Biochemist: The target is an AMP-binding protein from Actinomycetes: MTDPRPMSATLCDAFQRTAAVAPDTVALRTVGATRTVTWRALAEDVRLLAAGLAGLGVRRGDTVALMMTNRVEFFPVDLAAQHLGAIPFSVYNTLPAAQLAHVLRNSGSRVMVCETQYLPVVRESGVAVEHLILVDGDEVPAGGEETRTADDETMTYGDEAKPAEGTLSLEILRARGRANTSFDFDAAWRAVQPDDVL

The starting binder is this nanobody: QVQLVESGGGLVQAGGSLRLSCAASGISFDFDYMAWYRQDPGKQRALVARIYSAGWIDYDDSVKGRFTISRDNAKNTVHLQMNSLKPEDTAVYYCNARDALKRRNYWGQGTQVTVSS

The two are predicted to dock like this:
């Protein structure tokens, strides 16, 4: 038997339906079109990030603090938290450390996603977030100054920036998500109720 | 051992096209991204295009609209379709793959692209 009407949509359900019916159309585009993302690519990124967040212990009802400027990486991170039944929420990117401390204490967030520029104010707040994820902290070759000195672990073109102490990059979160093969993504987002998220 | 092997380089007249291919061999197919870089003599390698496992794609401004990066999942291969080639595109092109959990970058040997006017 088929139901000719769609189920009452959660945001997750609406998102997954759109990605299924129009996978190759553009979902997101940066100014100047240096980056484009199809619905297929966005849905896959959401799956990886949700699996990564789940691996960090994010559960239904948990909060995830988001502190960033307008950027396309917001969408897959925000959607990934929602697909877990978690509660992503935005922190104003201009908050001073004392106000940020109050926000983080009230939310009880164990995971925060932010830009590297906000790391000083997060540190100054004095709140120890268990996992701090940097959306612009990827360890990719930038094509900058070539390093000629090999150490015994890695050799790359363009210096990789050291990860800031106690942080994860978005690329590492995705990679952890891809490695988290026991996570049942479809079961997780299908369990989300209309009132679970916003 | 992960090895990256580039092919498809060569000599082409301005306005022409080339398709570069990079085949990855070894035990891993789950790179976090694969990319193409290029290098003029005496200069540093510069990003041309990058395709992430999650499907994000980055292009350098100088090649946007002319080059297309793609990934063939069945053959563990990345391609760079290079159209409307200019003499400024003359360089050695290098394939790159990133294993983020191991904090490793792998590089191919490079393939020469020469665009004559």
């Amino acid at each position: 038997m088929t139901d000719p009407r769609p189920m009452s949509a959660t945001l997750c359900d609406a998102f997954q339906r759109t990605a299924a019916v129009a996978p190759d159309t553009v979902a997101l585009r940066t100014v100047g079109a240096t980056r484009t993302v199809t619905w297929r690519a966005l849905a896959e990124d959401v799956r990886l990030l949700a699996a990564g967040l789940a691996g960090l212990g994010v559960r239904r009802g948990d909060t995830v603090a988001l502190m960033m400027t307008n950027r396309v990486e917001f969408f897959p991170v925000d959607l990934a938290a929602q697909h877990l039944g978690a509660i992503p929420f935005s922190v104003y990117n201009t908050l001073p450390a004392a106000q940020l401390a109050h926000v983080l204490r009230n939310s009880g967030s164990r995971v925060m996603v932010c830009e590297t520029q906000y790391l000083p104010v997060v540190r100054e707040s004095g709140v120890a977030v268990e996992h701090l994820i940097l959306v612009d902290g990827d360890e990719v070759p930038a094509g900058g100054e070539e390093t000629r000195t090999a150490d015994d672990e890695t050799m790359t073109y363009g210096d990789e920036a050291k990860p800031a102490e106690g942080t994860l990059s978005l690329e590492i979160l995705r990679a952890r998500g891809r490695a988290n093969t026991s996570f049942d993504f479809d079961a997780a987002w299908r369990a989300v109720q209309p009132d679970d998220v916003l | 051992q992960v090895q990256l092997v580039e092919s498809g380089g060569g000599l082409v007249q301005a306005g022409g096209s080339l398709r570069l291919s990079c085949a990855a061999s070894g035990i891993s197919f789950d790179f976090d991204y694969m990319a193409w870089y290029r290098q003029d003599p005496g200069k540093q390698r510069a990003l041309v295009a990058r395709i992430y496992s999650a499907g994000w794609i980055d292009y350098d401004d100088s090649v946007k609209g002319r080059f297309t990066i793609s990934r063939d999942n069945a053959k563990n291969t990345v391609h760079l379709q290079m159209n409307s080639l200019k003499p400024e595109d003359t360089a050695v092109y290098y394939c790159n793959a990133r294993d983020a959990l191991k904090r490793r970058n792998y590089w191919g040997q490079g393939t020469q692209v020469t665009v004559s006017s």

Structural biologist: All structures and binding outcomes here come from computed models of the complex, not measurements.

Biochemist: Numbering sequentially along each chain, the first variant changes the binder's CDR2: alanine 54 to lysine, isoleucine 57 to leucine and aspartate 58 to asparagine. What happens?

Structural biologist: It ranks far worse than the start, with no reliable pose. Ala54 originally packs against target Asp45, Ile57 grazes the target, and Asp58 pairs with target Arg35. Losing that salt bridge may matter, but the mutations are not separated.

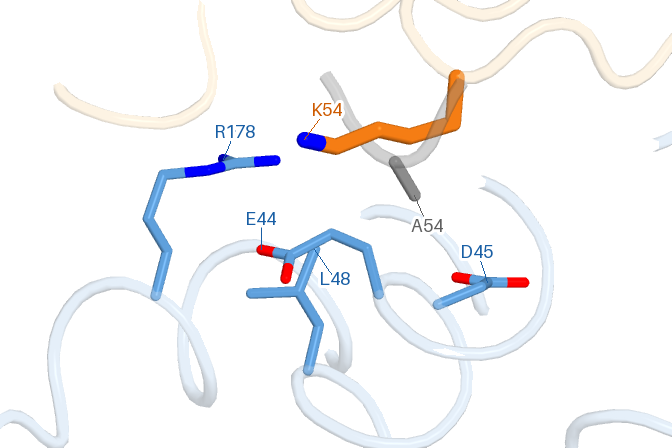
Alanine 54 to lysine near target Glu44, Asp45 and Leu48, with the old side chain gray, the new orange and the target blue. The close-ups each come from a single predicted structure, whose polar contacts are dashed; the description keeps to bonds found in a majority of the models.

Biochemist: What about aspartate 32 to glutamate, in CDR1, with aspartate 58 to glutamine?

Structural biologist: The calculation strongly disfavors it and finds no convincing placement. The aspartates bridge to target Arg178 and Arg35 respectively, so lengthening one and neutralizing the other could disturb both anchors.

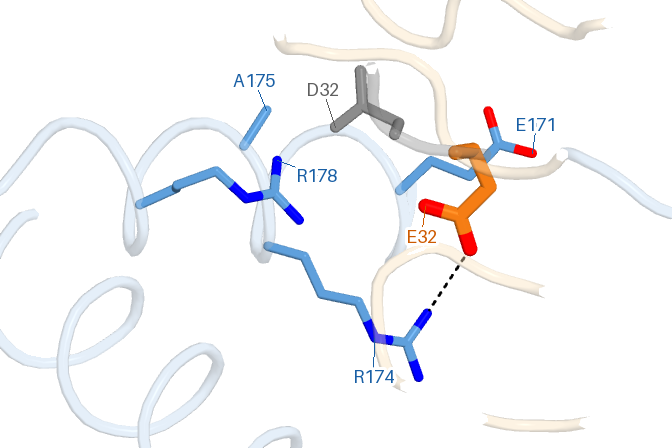
Aspartate 32 to glutamate near target Glu171 and Arg178.

Biochemist: And aspartate 32 to asparagine alone?

Structural biologist: Predicted affinity is much lower, and the pose becomes uncertain. Asparagine keeps the size but removes the charge, suggesting that this starting arrangement depends on the salt bridge to target Arg178.

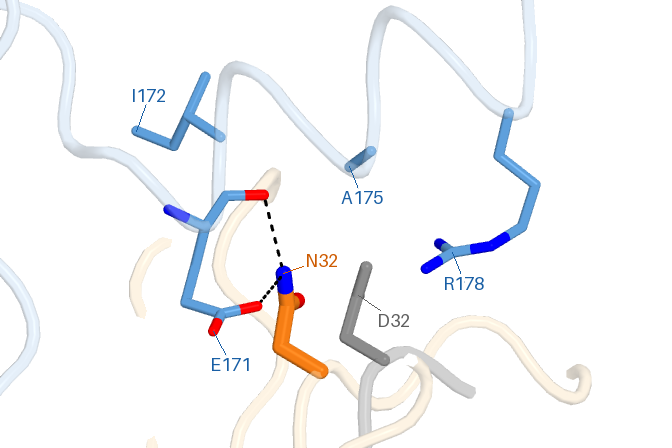
Aspartate 32 to asparagine near target Ala175 and Arg178.

Biochemist: Aspartate 30 to glycine with aspartate 32 to histidine?

Structural biologist: The modelled interface deteriorates. Both CDR1 aspartates engage target Arg178 in the incumbent, our best design so far. In the shifted pose, Gly30 only brushes it, His32 rests against target Asp138, and binder Ser53 trades its hydrogen bond to Arg178 for one to target Glu171.

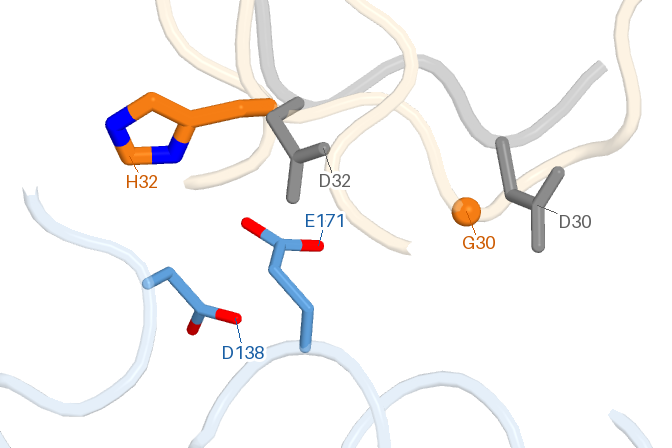
Aspartate 30 to glycine and aspartate 32 to histidine, superposed, with target Asp138 and Glu171.

Biochemist: Arginine 50 to serine in CDR2, and leucine 101 to phenylalanine in CDR3?

Structural biologist: That ranks far worse, without a trustworthy pose. Arg50 scarcely reaches target Val140, while Leu101 lies against helical target Ala175. A ring might fit poorly there, but these contacts don't settle it.

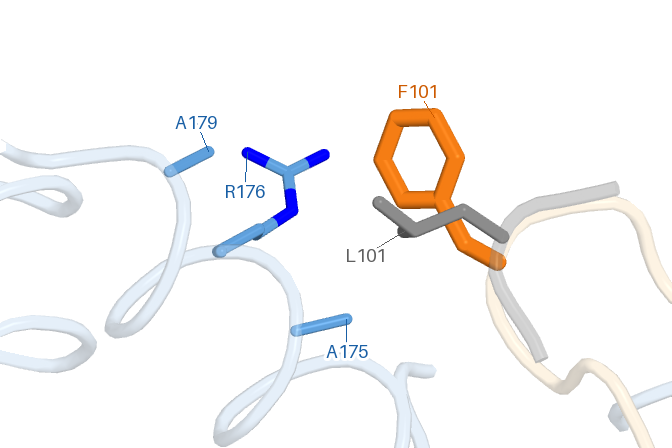
Leucine 101 to phenylalanine near target Ala175 and Arg176.

Biochemist: Tyrosine 33 to leucine, arginine 50 to valine and arginine 98 to tyrosine?

Structural biologist: It is heavily disfavored by the calculation, with no dependable placement. Tyr33 contacts target Val140, and CDR3's Arg98 bridges to target Glu139 and Glu171. Removing two arginines facing an acidic surface is a plausible cause.

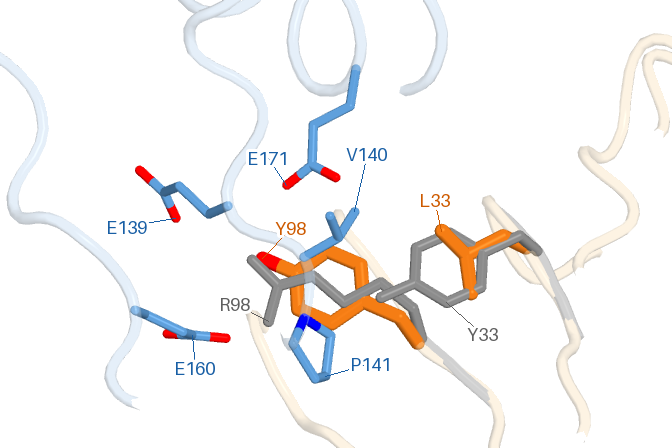
Arginine 98 to tyrosine and tyrosine 33 to leucine, overlaid near target Glu139, Val140 and Glu171.

Biochemist: Tyrosine 33 to methionine, alanine 54 to proline and isoleucine 57 to leucine?

Structural biologist: The modelled interface improves, making this the incumbent. The binder shifts, and where Ala54 met only target Asp45, proline's ring also reaches Glu44, Leu48 and Arg174. Leu57 gains a backbone hydrogen bond with Thr36 on a target strand, while Met33 leaves target Val140 and skims Glu171. The CDR2 gains may outweigh lost salt bridges to target Glu139, though no mutation is isolated.

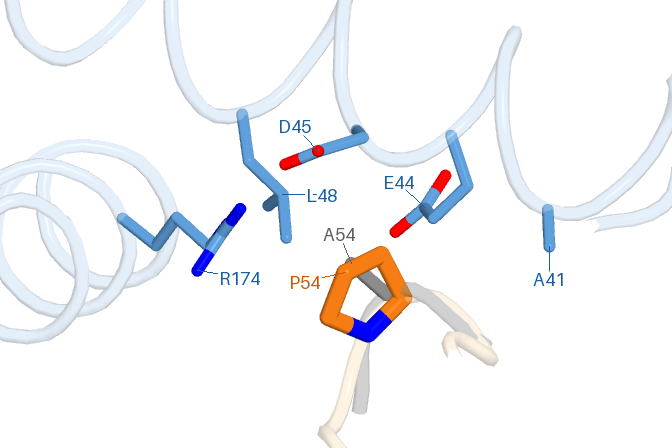
Alanine 54 to proline among target Glu44, Asp45, Leu48 and Arg174.

Biochemist: From there, aspartate 32 to glutamate with proline 54 to glycine?

Structural biologist: Predicted affinity is far lower, and no clear pose emerges. Glycine gives up proline's rigidity and its packing against the target helices. Asp32, still paired with target Arg178, already lies near target Glu171, so a longer acid might add repulsion.

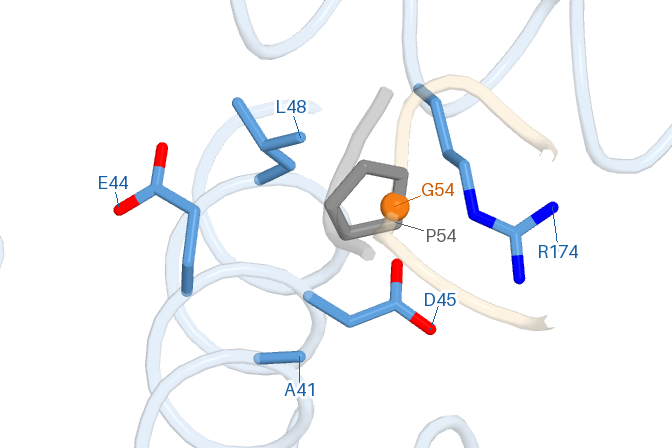
Proline 54 to glycine near target Asp45, Leu48 and Arg174.

Biochemist: Phenylalanine 31 to aspartate, in CDR1?

Structural biologist: It ranks worse. Phe31 only grazes target Arg178, whereas Asp31 forms a salt bridge with it. But the pose moves and binder Asp32 loses its own bridge, so the new pair seems merely to replace the old.

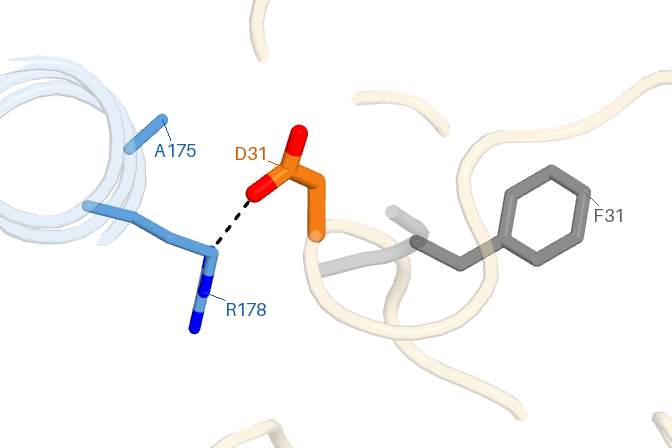
Phenylalanine 31 to aspartate beside target Ala175 and Arg178.

Biochemist: Phenylalanine 29 to valine in CDR1, with tyrosine 52 to phenylalanine in CDR2?

Structural biologist: The calculation favors this pair, and both carry forward. Position 29 makes no consistent contact either way. Tyr52 touches the target lightly, but Phe52 settles against target Arg35 and Glu171, perhaps fitting closer without the hydroxyl. As the binder shifts, Phe31 engages target Arg178 through packing and a backbone hydrogen bond, while Asp32 loses its salt bridge.

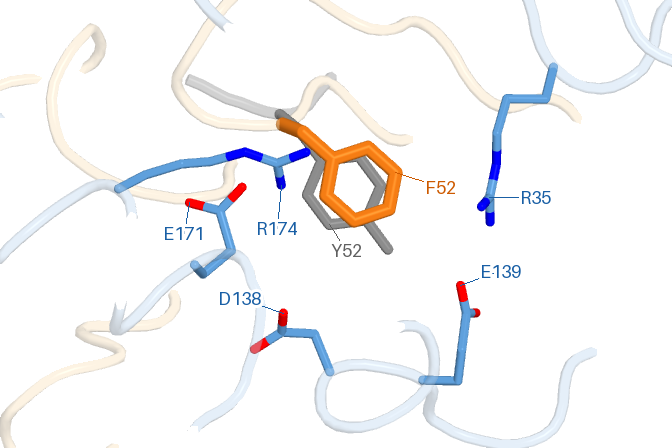
Tyrosine 52 to phenylalanine near target Arg35, Asp138 and Glu171.

Biochemist: Phenylalanine 31 to glutamine and phenylalanine 52 to arginine?

Structural biologist: The modelled interface deteriorates sharply. Gln31 still lies against target Arg178 but lacks the backbone bond. Arg52 pairs with target Glu171 yet approaches the like-charged target Arg35, and binder Ser53 loses its backbone bond to Glu171. A neutral ring may better suit a spot between opposite charges.

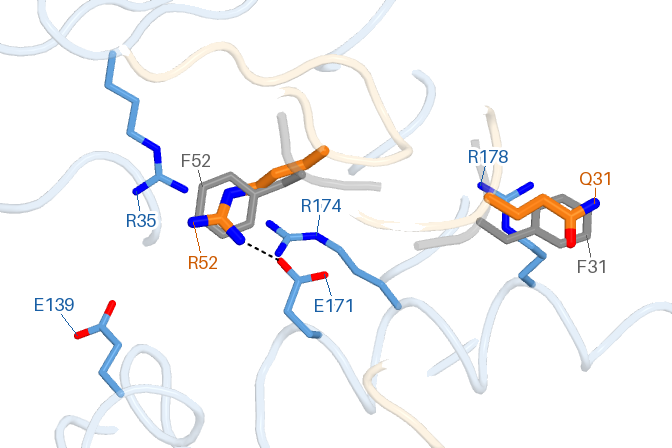
Phenylalanine 52 to arginine and phenylalanine 31 to glutamine with target Arg35, Glu171 and Arg178.

Biochemist: Phenylalanine 52 to asparagine, glycine 55 to tryptophan and tryptophan 56 to arginine?

Structural biologist: This ranks far worse. In the incumbent, CDR2's Trp56 fills a largely hydrophobic pocket lined by target Leu28, Val37, Val72 and Pro76, hydrogen bonding to Asp45. Trp55 takes over that pocket in a shifted pose, while Arg56 pairs with target Asp138 but nears target Arg71. Asn52 loses the ring's packing. Filling the pocket apparently isn't sufficient.

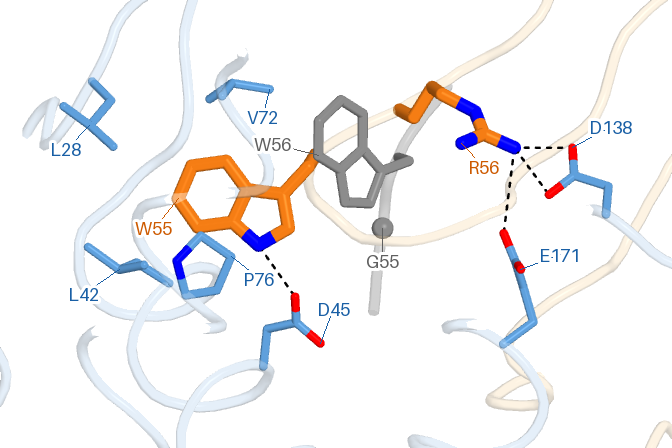
Tryptophan 56 to arginine and glycine 55 to tryptophan, superposed, with target Leu28, Asp45, Val72, Pro76 and Asp138.

Biochemist: Serine 53 to glutamine, leucine 57 to aspartate and tyrosine 59 to phenylalanine?

Structural biologist: Predicted affinity is much lower, with no credible pose. In the incumbent, Ser53 hydrogen bonds to target Glu171, while Leu57 and Tyr59 pair backbone to backbone with target Thr36 and Thr34. Glutamine may crowd the site, or aspartate, a poor strand former, may upset the pairing.

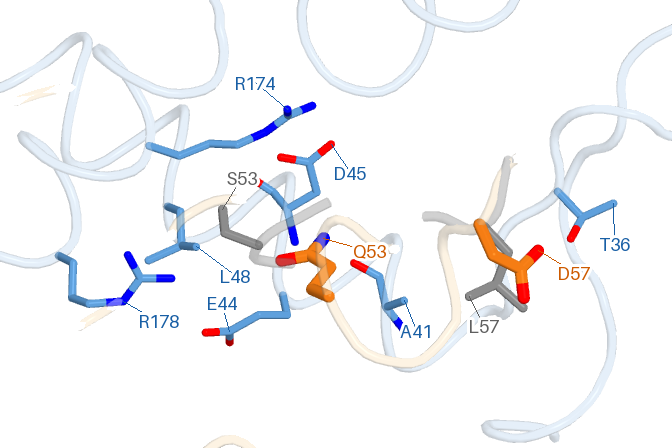
Serine 53 to glutamine and leucine 57 to aspartate, overlaid near target Thr36, Asp45 and Arg174.

Biochemist: Aspartate 32 to histidine with asparagine 105 to aspartate, in CDR3?

Structural biologist: It ranks better and becomes the incumbent. Neither position holds a steady contact before or after, so the effect looks indirect. The pose shifts, and binder Arg98 gains hydrogen bonds to the backbone of target Asp138 and Val140. Asp32 no longer has a salt bridge to lose, which may be why replacing it is now tolerated.

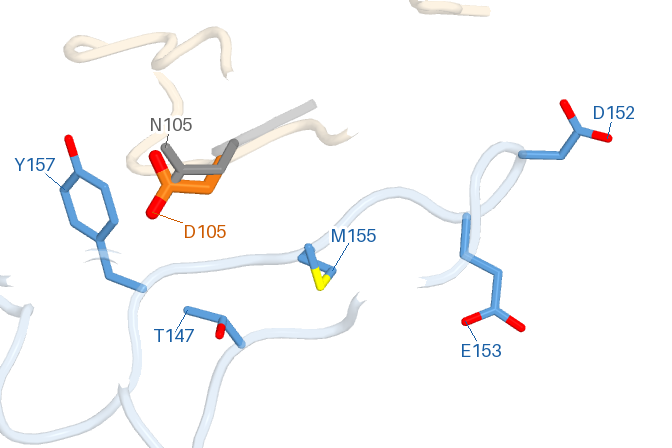
Asparagine 105 to aspartate with target Asp152, Glu153 and Tyr157.

Biochemist: Serine 53 to leucine, alanine 100 to lysine and arginine 103 to asparagine?

Structural biologist: The calculation strongly disfavors it, leaving the placement unresolved. Leucine cannot supply serine's side-chain hydrogen bond to target Glu171. In CDR3, Ala100 nestles against target Glu171 and Ile172, where lysine may be too bulky, and Arg103 contacts target Pro163. Any of these could contribute.

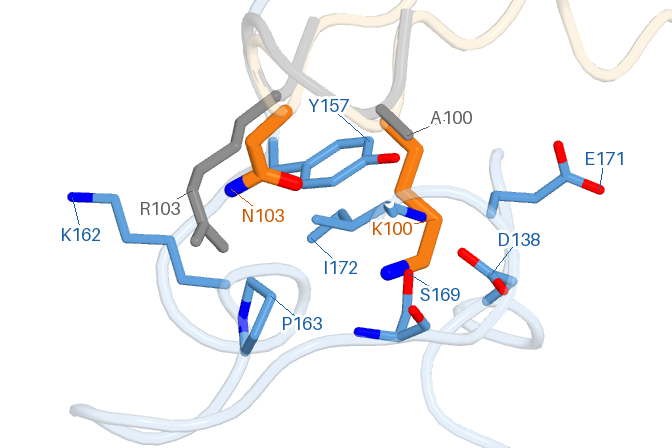
Alanine 100 to lysine and arginine 103 to asparagine, overlaid near target Pro163, Glu171 and Ile172.

Biochemist: Leucine 101 to glutamate?

Structural biologist: Predicted affinity is essentially unchanged, so leucine stays. Glutamate keeps the contact with target Ala175 and adds a salt bridge to target Arg176. The cost of desolvating those charges may cancel the gain.

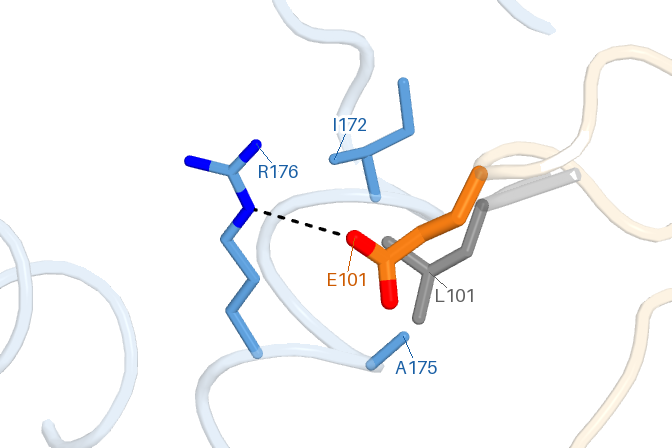
Leucine 101 to glutamate beside target Ala175 and Arg176.

Biochemist: Leucine 57 to phenylalanine with aspartate 58 to tyrosine?

Structural biologist: The modelled interface deteriorates severely, and no reliable pose remains. Tyrosine removes the salt bridge to target Arg35, and two adjacent rings might disturb Leu57's backbone pairing with target Thr36.

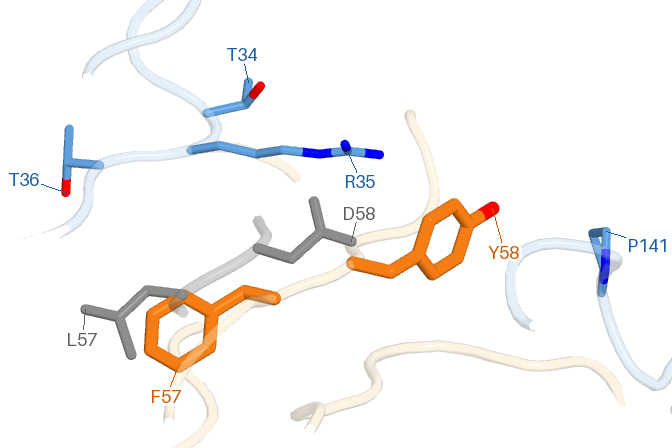
Leucine 57 to phenylalanine and aspartate 58 to tyrosine beside target Thr34, Arg35 and Thr36.

Biochemist: Aspartate 30 to glycine by itself?

Structural biologist: Predicted affinity is higher, and the mutation is kept. Either residue only brushes target Arg178, so local contacts don't explain it. Added flexibility may permit the shift in which CDR3's Arg98 bridges to target Asp138, Leu101 reaches target Arg176, and Asp105 bonds to the backbone of target Ala142. Gly30 and His32, disfavored together in the starting design, now belong to the incumbent.

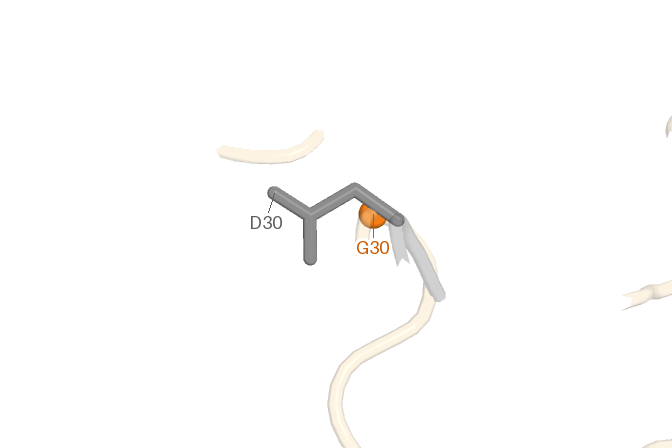
Aspartate 30 to glycine, with no target residue near enough to draw.

Biochemist: Which design is best overall?

Structural biologist: That variant, which ranks far better than the start and has a confidently predicted interface: QVQLVESGGGLVQAGGSLRLSCAASGISVGFHMMAWYRQDPGKQRALVARIFSPGWLDYDDSVKGRFTISRDNAKNTVHLQMNSLKPEDTAVYYCNARDALKRRDYWGQGTQVTVSS

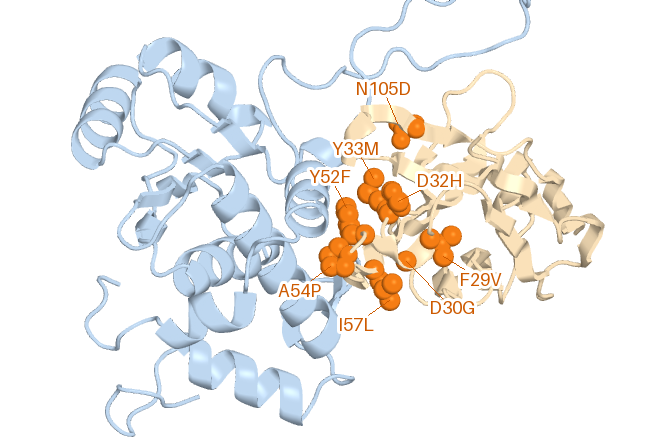
The final complex, target pale blue and binder pale orange, with side chains differing from the start as orange spheres.

Biochemist: What does this target want from a binder?

Structural biologist: The predictions favor an interface centered on CDR2: tryptophan at 56 in the hydrophobic pocket, proline at 54 against the helices, a neutral ring at 52, serine at 53 for target Glu171, and aspartate at 58 for target Arg35. Positions 57 and 59 supply backbone pairing with target Thr36 and Thr34. Around that core, the models place Phe31 against target Arg178, Arg98 against the acidic loop at target Asp138, and a small Ala100 against target Ile172.

They disfavor variants that neutralize position 58, enlarge 53 or strip arginine from 50 or 98, although those mutations all come with others. An added salt bridge is no guarantee of higher predicted affinity, and mutations at 30 and 32 need judging in the current pose.